# Side-chain replacements in an antibody Fv against a bacteriocin immunity protein

A largely helical site on the bacteriocin immunity protein of Companilactobacillus poses a mixed chemical problem. Hydrophobic side chains lie among acidic, basic and polar ones, and a binder must cover the former while compensating the latter for any water it displaces. The binder here is an antibody Fv, with its heavy chain (HC) and light chain (LC) each numbered sequentially. All structures and outcomes are computed predictions, untested by experiment.

Target sequence: MNEKKLFSEINRACANPEIERDIEIRSSLLKFARQLEDGTNYKLICVRLSNYISFYLASHWLRAPQALLDLGQDIKDDADEYRGVTSGDVLVDGILS

Starting design: VH: QVQLQESGPGLVKPSETLSLTCTVSGFTVGDNWWHWVRQAPGKGLEWLGVIDDEGDTNYNTPFTSRLTISVDTSKNQFSLKLSSVTAADTAVYYCAREELSKFDHWGQGTLVTVSS VL: EIVLTQSPDFQSVTPKEKVTITCRASQSVGFVLHWYQQKPDQSPKLLIKHATELASGIPSRFSGSGSGTDFTLTINSLEAEDAATYYCQQMTGGHFTFGQGTKLEIK

Binder residues carry an HC or LC label, and unlabelled numbered residues belong to the target. Each design is made from, and compared with, the best one so far, called the current lead.

## CDR-H3 and CDR-L1

The first design carries HC E99R, in CDR-H3, where the original glutamate only grazes Glu37. This replacement is predicted to improve binding greatly, and the design becomes the current lead. The arginine forms a salt bridge with Glu3, hydrogen-bonds to the backbone of Leu36 and Glu37, and rests against Glu37. A long, positive hydrogen-bond donor probably suits this acidic patch much better than another carboxylate.

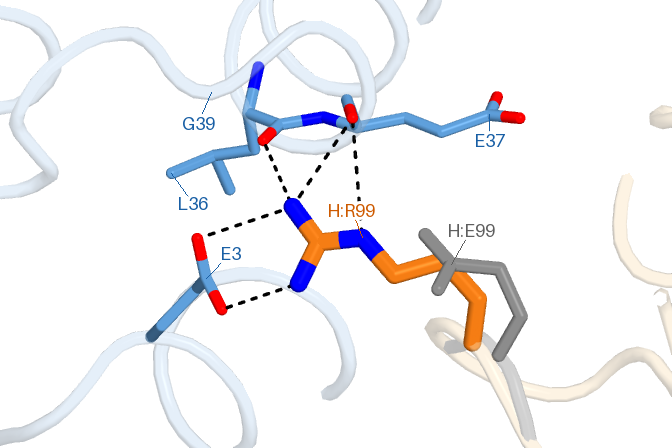
HC E99R is shown with the old side chain in gray, the new one in orange, and target residues Glu3, Leu36, Glu37 and Gly39 in blue. The close-ups each come from a single predicted structure, whose polar contacts are dashed; the text goes by what most predictions agree on, which may be fewer bonds.

LC V32L enlarges a CDR-L1 valine that sits against Phe7 and Asn11. It likely makes a looser binder than the current lead, according to the model. Leucine reaches the same two residues, but HC Leu100 loses Leu36 and LC His50 loses its hydrogen bond to Glu37. The extra bulk may shift the neighbouring loops.

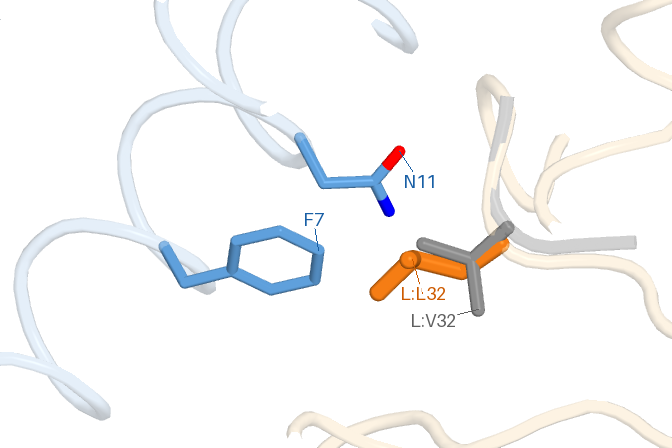
LC V32L is shown beside Phe7 and Asn11.

LC F31L replaces a CDR-L1 ring that contacts Phe7, Ile10, Asn11, Cys14, Leu30 and Ala33. The predicted result is a loss of binding strength. Leucine keeps the backbone hydrogen bond to Asn11 but packs against only Cys14 and Leu30, and LC Val29 loses its own backbone bond to Asn11. The smaller side chain seems unable to cover this broad hydrophobic patch.

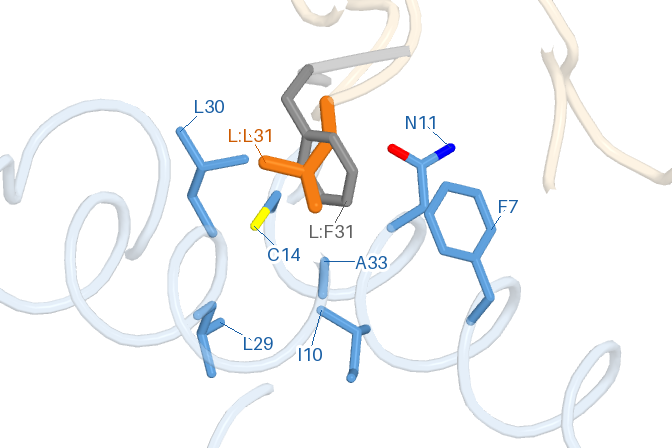
LC F31L is shown among Phe7, Ile10, Asn11, Cys14, Leu30 and Ala33.

HC R99S exchanges the arginine that engages Glu3, Leu36 and Glu37 for a small polar residue. In the calculations, this appears to compromise binding severely. Serine makes no lasting contact with the target, which suggests that arginine contributes through its own interactions, beyond simply removing a negative charge.

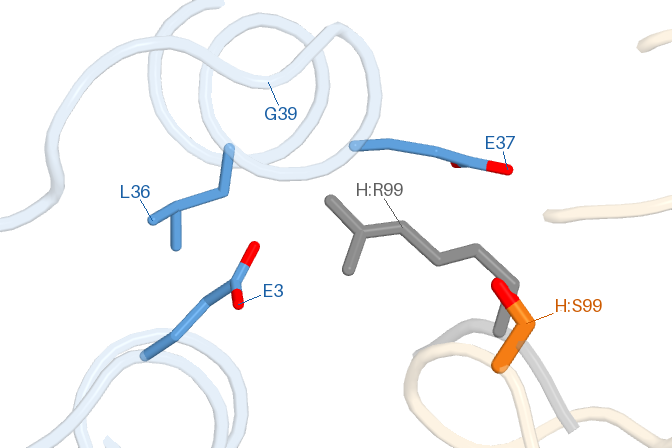
HC R99S is shown with Glu3, Leu36 and Glu37.

HC L100K puts a charge at the next CDR-H3 position, where leucine lies against Glu3, Phe7, Leu36 and Glu37. The main finding is a much weaker predicted interaction. The model cannot place this design reliably, so its contacts are unknown. Despite the nearby acids, burying an amine against Phe7 and Leu36 is probably costly.

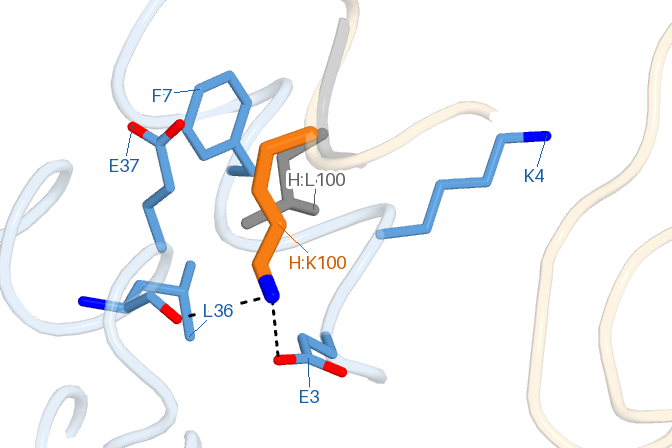
HC L100K is shown with Glu3, Lys4, Phe7, Leu36 and Glu37.

LC V29Y alters a CDR-L1 residue whose backbone hydrogen-bonds to Asn11. The design is predicted to underperform the current lead by a wide margin. Tyrosine only brushes Cys14 and Ala15, the backbone bond disappears, and LC Val32 no longer packs against Asn11. Valine may help hold the loop in shape.

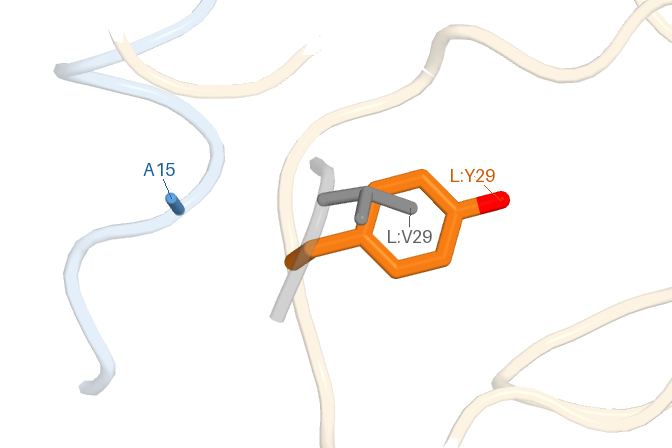
LC V29Y is shown beside Ala15.

Consider next LC V32Y, which places an aromatic ring where valine meets Phe7 and Asn11. It is expected to worsen binding greatly. No dependable bound arrangement emerges, but the leucine and tyrosine results together suggest a tight space in which the penalty grows with size.

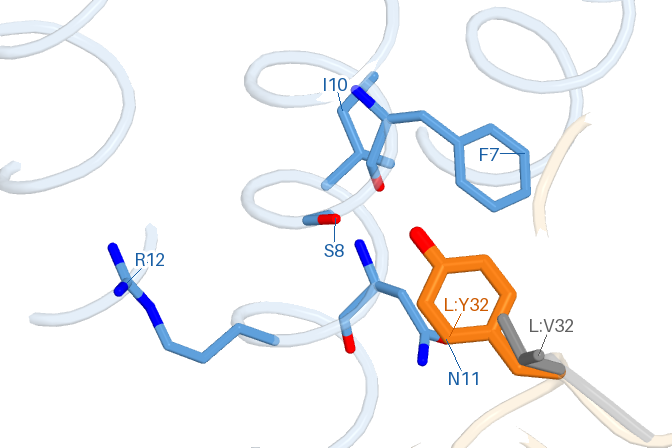
LC V32Y is laid onto the earlier design's pose, with Phe7, Ser8, Ile10, Asn11 and Arg12.

HC R99Y substitutes tyrosine for the arginine that links Glu3 to the backbone of Leu36 and Glu37. The model makes this a looser binder than the current lead. Tyrosine hydrogen-bonds to Glu3 and leans on Glu37, but lacks the salt bridge and backbone bonds. Keeping part of arginine's role may explain why it costs less than serine.

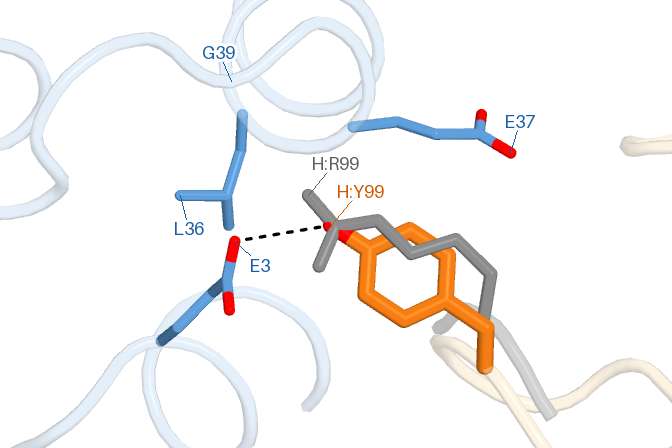
HC R99Y is shown with Glu3, Leu36 and Glu37.

## CDR-L3, CDR-H3 and CDR-L2

LC M91Q changes a CDR-L3 methionine that makes only marginal contact with Ser8. The prediction for binding is essentially no change, and the current lead stays. Glutamine finds no stable partner, so little seems to be given up or gained.

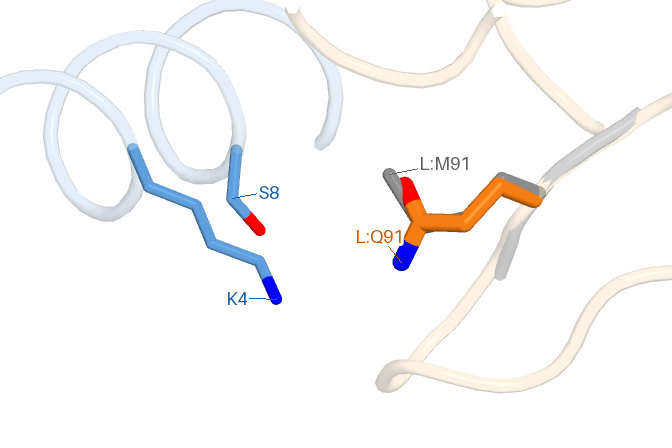
LC M91Q is shown near Lys4 and Ser8.

HC L100A trims the leucine that touches Glu3, Phe7, Leu36 and Glu37 to a methyl group. Computed binding appears to suffer heavily. The design has no reliable placement on the target. Since both alanine and lysine fare poorly, the position probably needs bulk as well as nonpolar character.

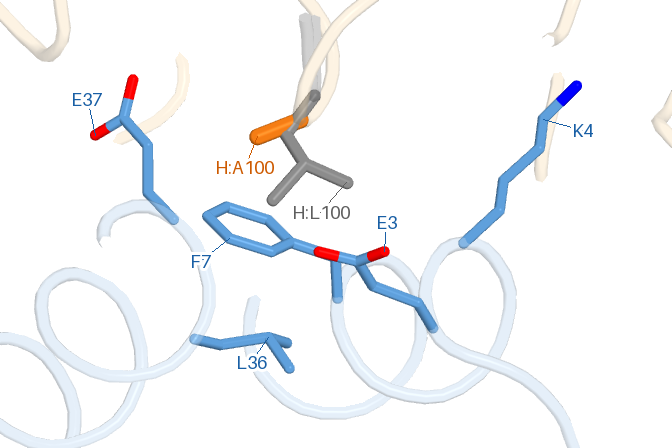
HC L100A is shown with Glu3, Lys4, Phe7, Leu36 and Glu37.

LC E53T removes a CDR-L2 carboxylate that pairs with Arg34 but also lies near the like-charged Glu37. The net effect is to weaken the modelled interaction. Threonine still hydrogen-bonds to Arg34, yet the salt bridge is apparently worth more than any relief from repulsion.

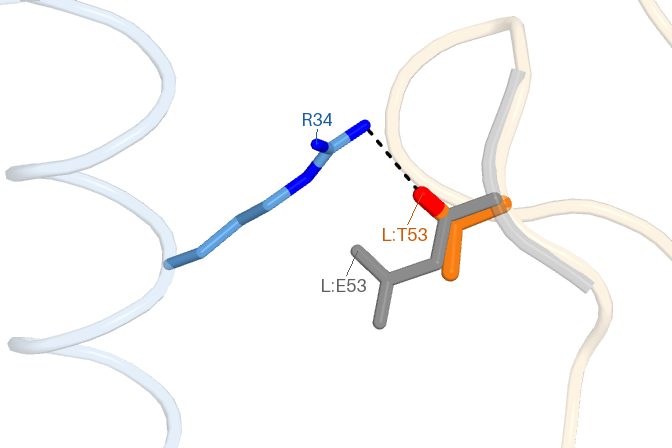
LC E53T is shown beside Arg34.

LC H50M replaces a CDR-L2 histidine that touches Leu30 and hydrogen-bonds to Glu37. This design is predicted to outperform the current lead and takes its place, retaining HC E99R. Methionine lies against Phe7, Arg34 and Glu37. Its flexible, nonpolar chain may fit the ring and the aliphatic parts of the charged residues well enough to outweigh the lost hydrogen bond.

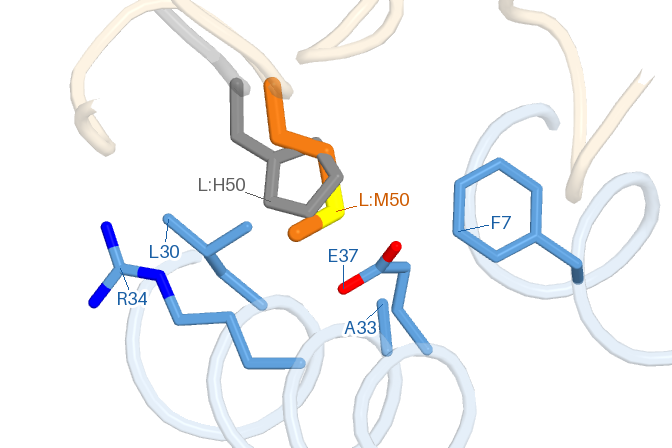
LC H50M is shown among Phe7, Leu30, Ala33, Arg34 and Glu37.

Consider LC M91I, which introduces a branched side chain where methionine just reaches Lys4 and Ser8. It is expected to leave binding about the same and is not carried forward. Isoleucine holds no persistent contact, suggesting that nonpolar packing has little to offer here.

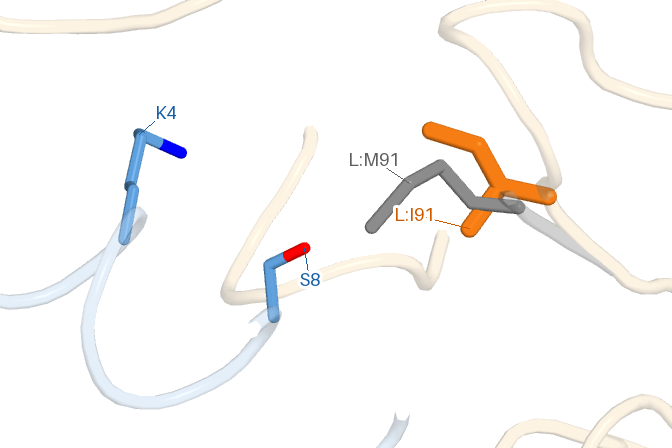
LC M91I is shown near Lys4 and Ser8.

## The surfaces around Asn11, Glu37 and Lys4

LC G30W adds a large ring to CDR-L1, where glycine lightly touches Asn11 and Ala15. The prediction is a far looser binder than the current lead. Tryptophan contacts Ile10, Asn11, Cys14 and Leu30, but LC Ser28 loses its packing against Ala15, LC Val29 its backbone bond to Asn11, and LC Phe31 its contact with Ile10. The ring seems to compete for surface that the loop already uses.

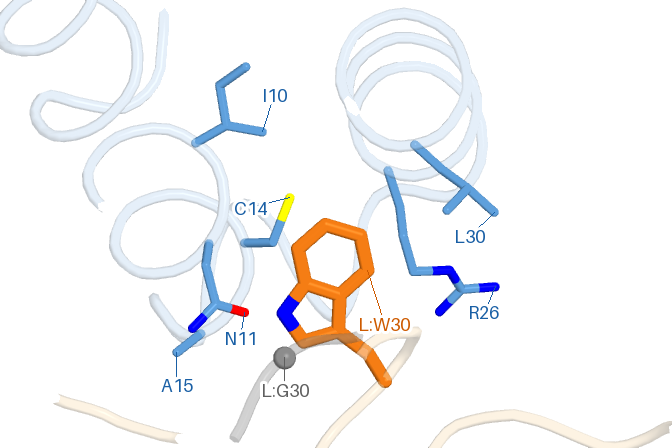
LC G30W is shown with Ile10, Asn11, Cys14, Ala15, Arg26 and Leu30.

HC K102N neutralizes a CDR-H3 lysine that rests on Glu37 and forms a salt bridge with it. The computed effect on binding is little or none, and the current lead is kept. Asparagine scarcely reaches Glu37. The contacts do not explain this tolerance, although other binder residues also engage Glu37 and may make this bridge dispensable.

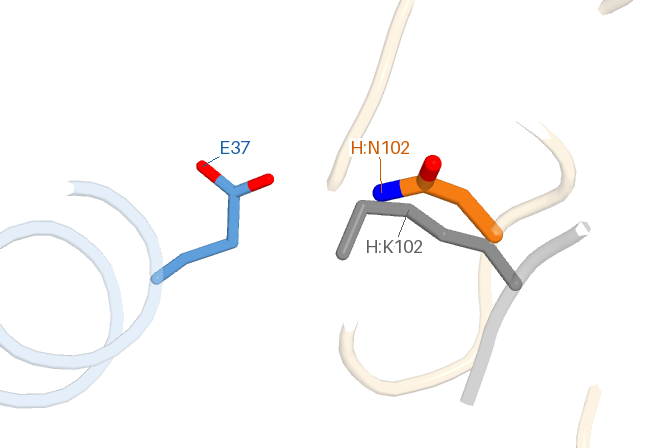
HC K102N is shown beside Glu37.

LC K49E reverses the charge of a framework lysine that also packs and pairs with Glu37. In the model, this appears to compromise binding. The salt bridge gives way to two neighbouring carboxylates, and LC Met50 loses its contact with Glu37. Repulsion is a likely cause, though its effect cannot be separated from that of the lost bridge.

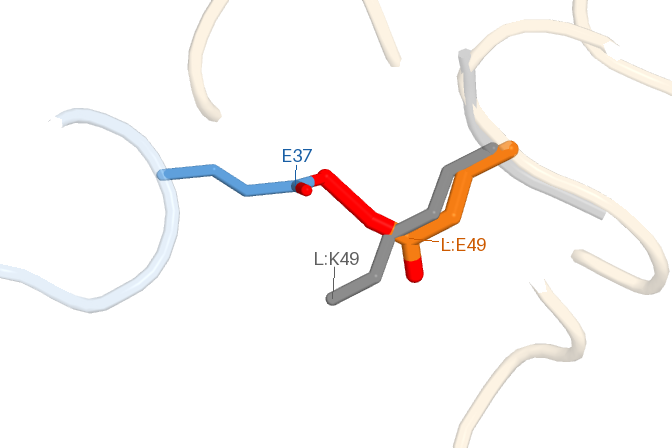
LC K49E is shown beside Glu37.

LC G30T places a small, branched side chain at the glycine that skims Asn11 and Ala15. On balance, it weakens the predicted interaction. Threonine hydrogen-bonds to Asn11 and touches Cys14 and Ala15, but the LC Val29 backbone bond and the LC Ser28 packing vanish, as they do with tryptophan. A salt bridge from HC Glu98 to Lys4 is also lost. Glycine probably permits a loop shape that both replacements disturb.

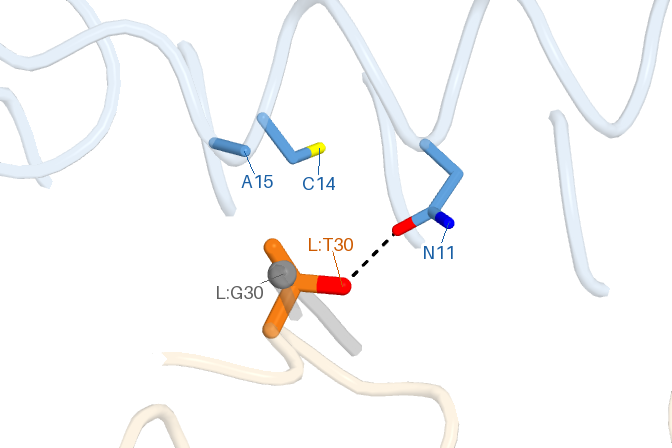
LC G30T is shown with Asn11, Cys14 and Ala15.

LC M91D brings a carboxylate to the position where methionine sits at the edge of Lys4 and Ser8. The design is predicted to outperform the current lead and succeeds it. Aspartate forms a salt bridge with Lys4. Because glutamine and isoleucine make little difference here, the gain most likely comes from charge pairing.

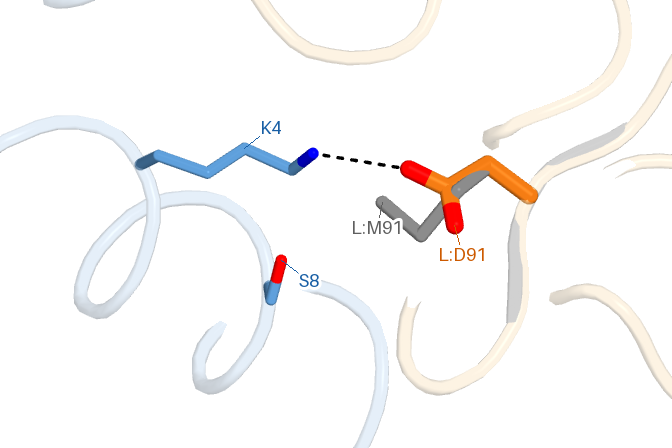
LC M91D is shown near Lys4 and Ser8.

## The interface as a whole

The best design overall combines HC E99R with LC H50M/M91D. It is predicted to bind far better than the starting design, and its interface is modelled with confidence.

Final design: VH: QVQLQESGPGLVKPSETLSLTCTVSGFTVGDNWWHWVRQAPGKGLEWLGVIDDEGDTNYNTPFTSRLTISVDTSKNQFSLKLSSVTAADTAVYYCARERLSKFDHWGQGTLVTVSS VL: EIVLTQSPDFQSVTPKEKVTITCRASQSVGFVLHWYQQKPDQSPKLLIKMATELASGIPSRFSGSGSGTDFTLTINSLEAEDAATYYCQQDTGGHFTFGQGTKLEIK

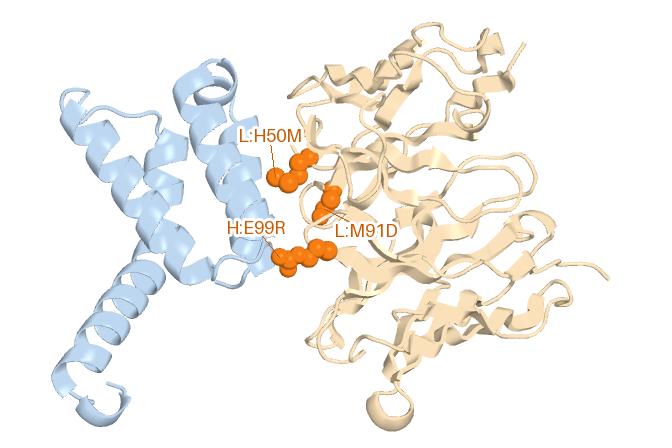
The final complex is shown with the target in pale blue, the binder in pale orange, and the side chains that differ from the start as orange spheres.

The predictions favor closely fitted nonpolar side chains around Phe7: an aromatic ring at LC 31, leucine at HC 100, a compact valine at LC 32 and a flexible methionine at LC 50. They also favor keeping LC Val29 and LC Gly30, which appear to position the CDR-L1 backbone against Asn11.

Around this core, they favor complementary charges: arginine at HC 99 for Glu3 and the backbone of Leu36 and Glu37, aspartate at LC 91 for Lys4, glutamate at LC 53 for Arg34, and lysine at LC 49 for Glu37. The charge at HC 102 seems to matter less. The predictions disfavor acids at HC 99 or LC 49, a small or charged residue at HC 100, and added bulk at LC 29, 30 or 32, even when the larger side chain makes new contacts of its own.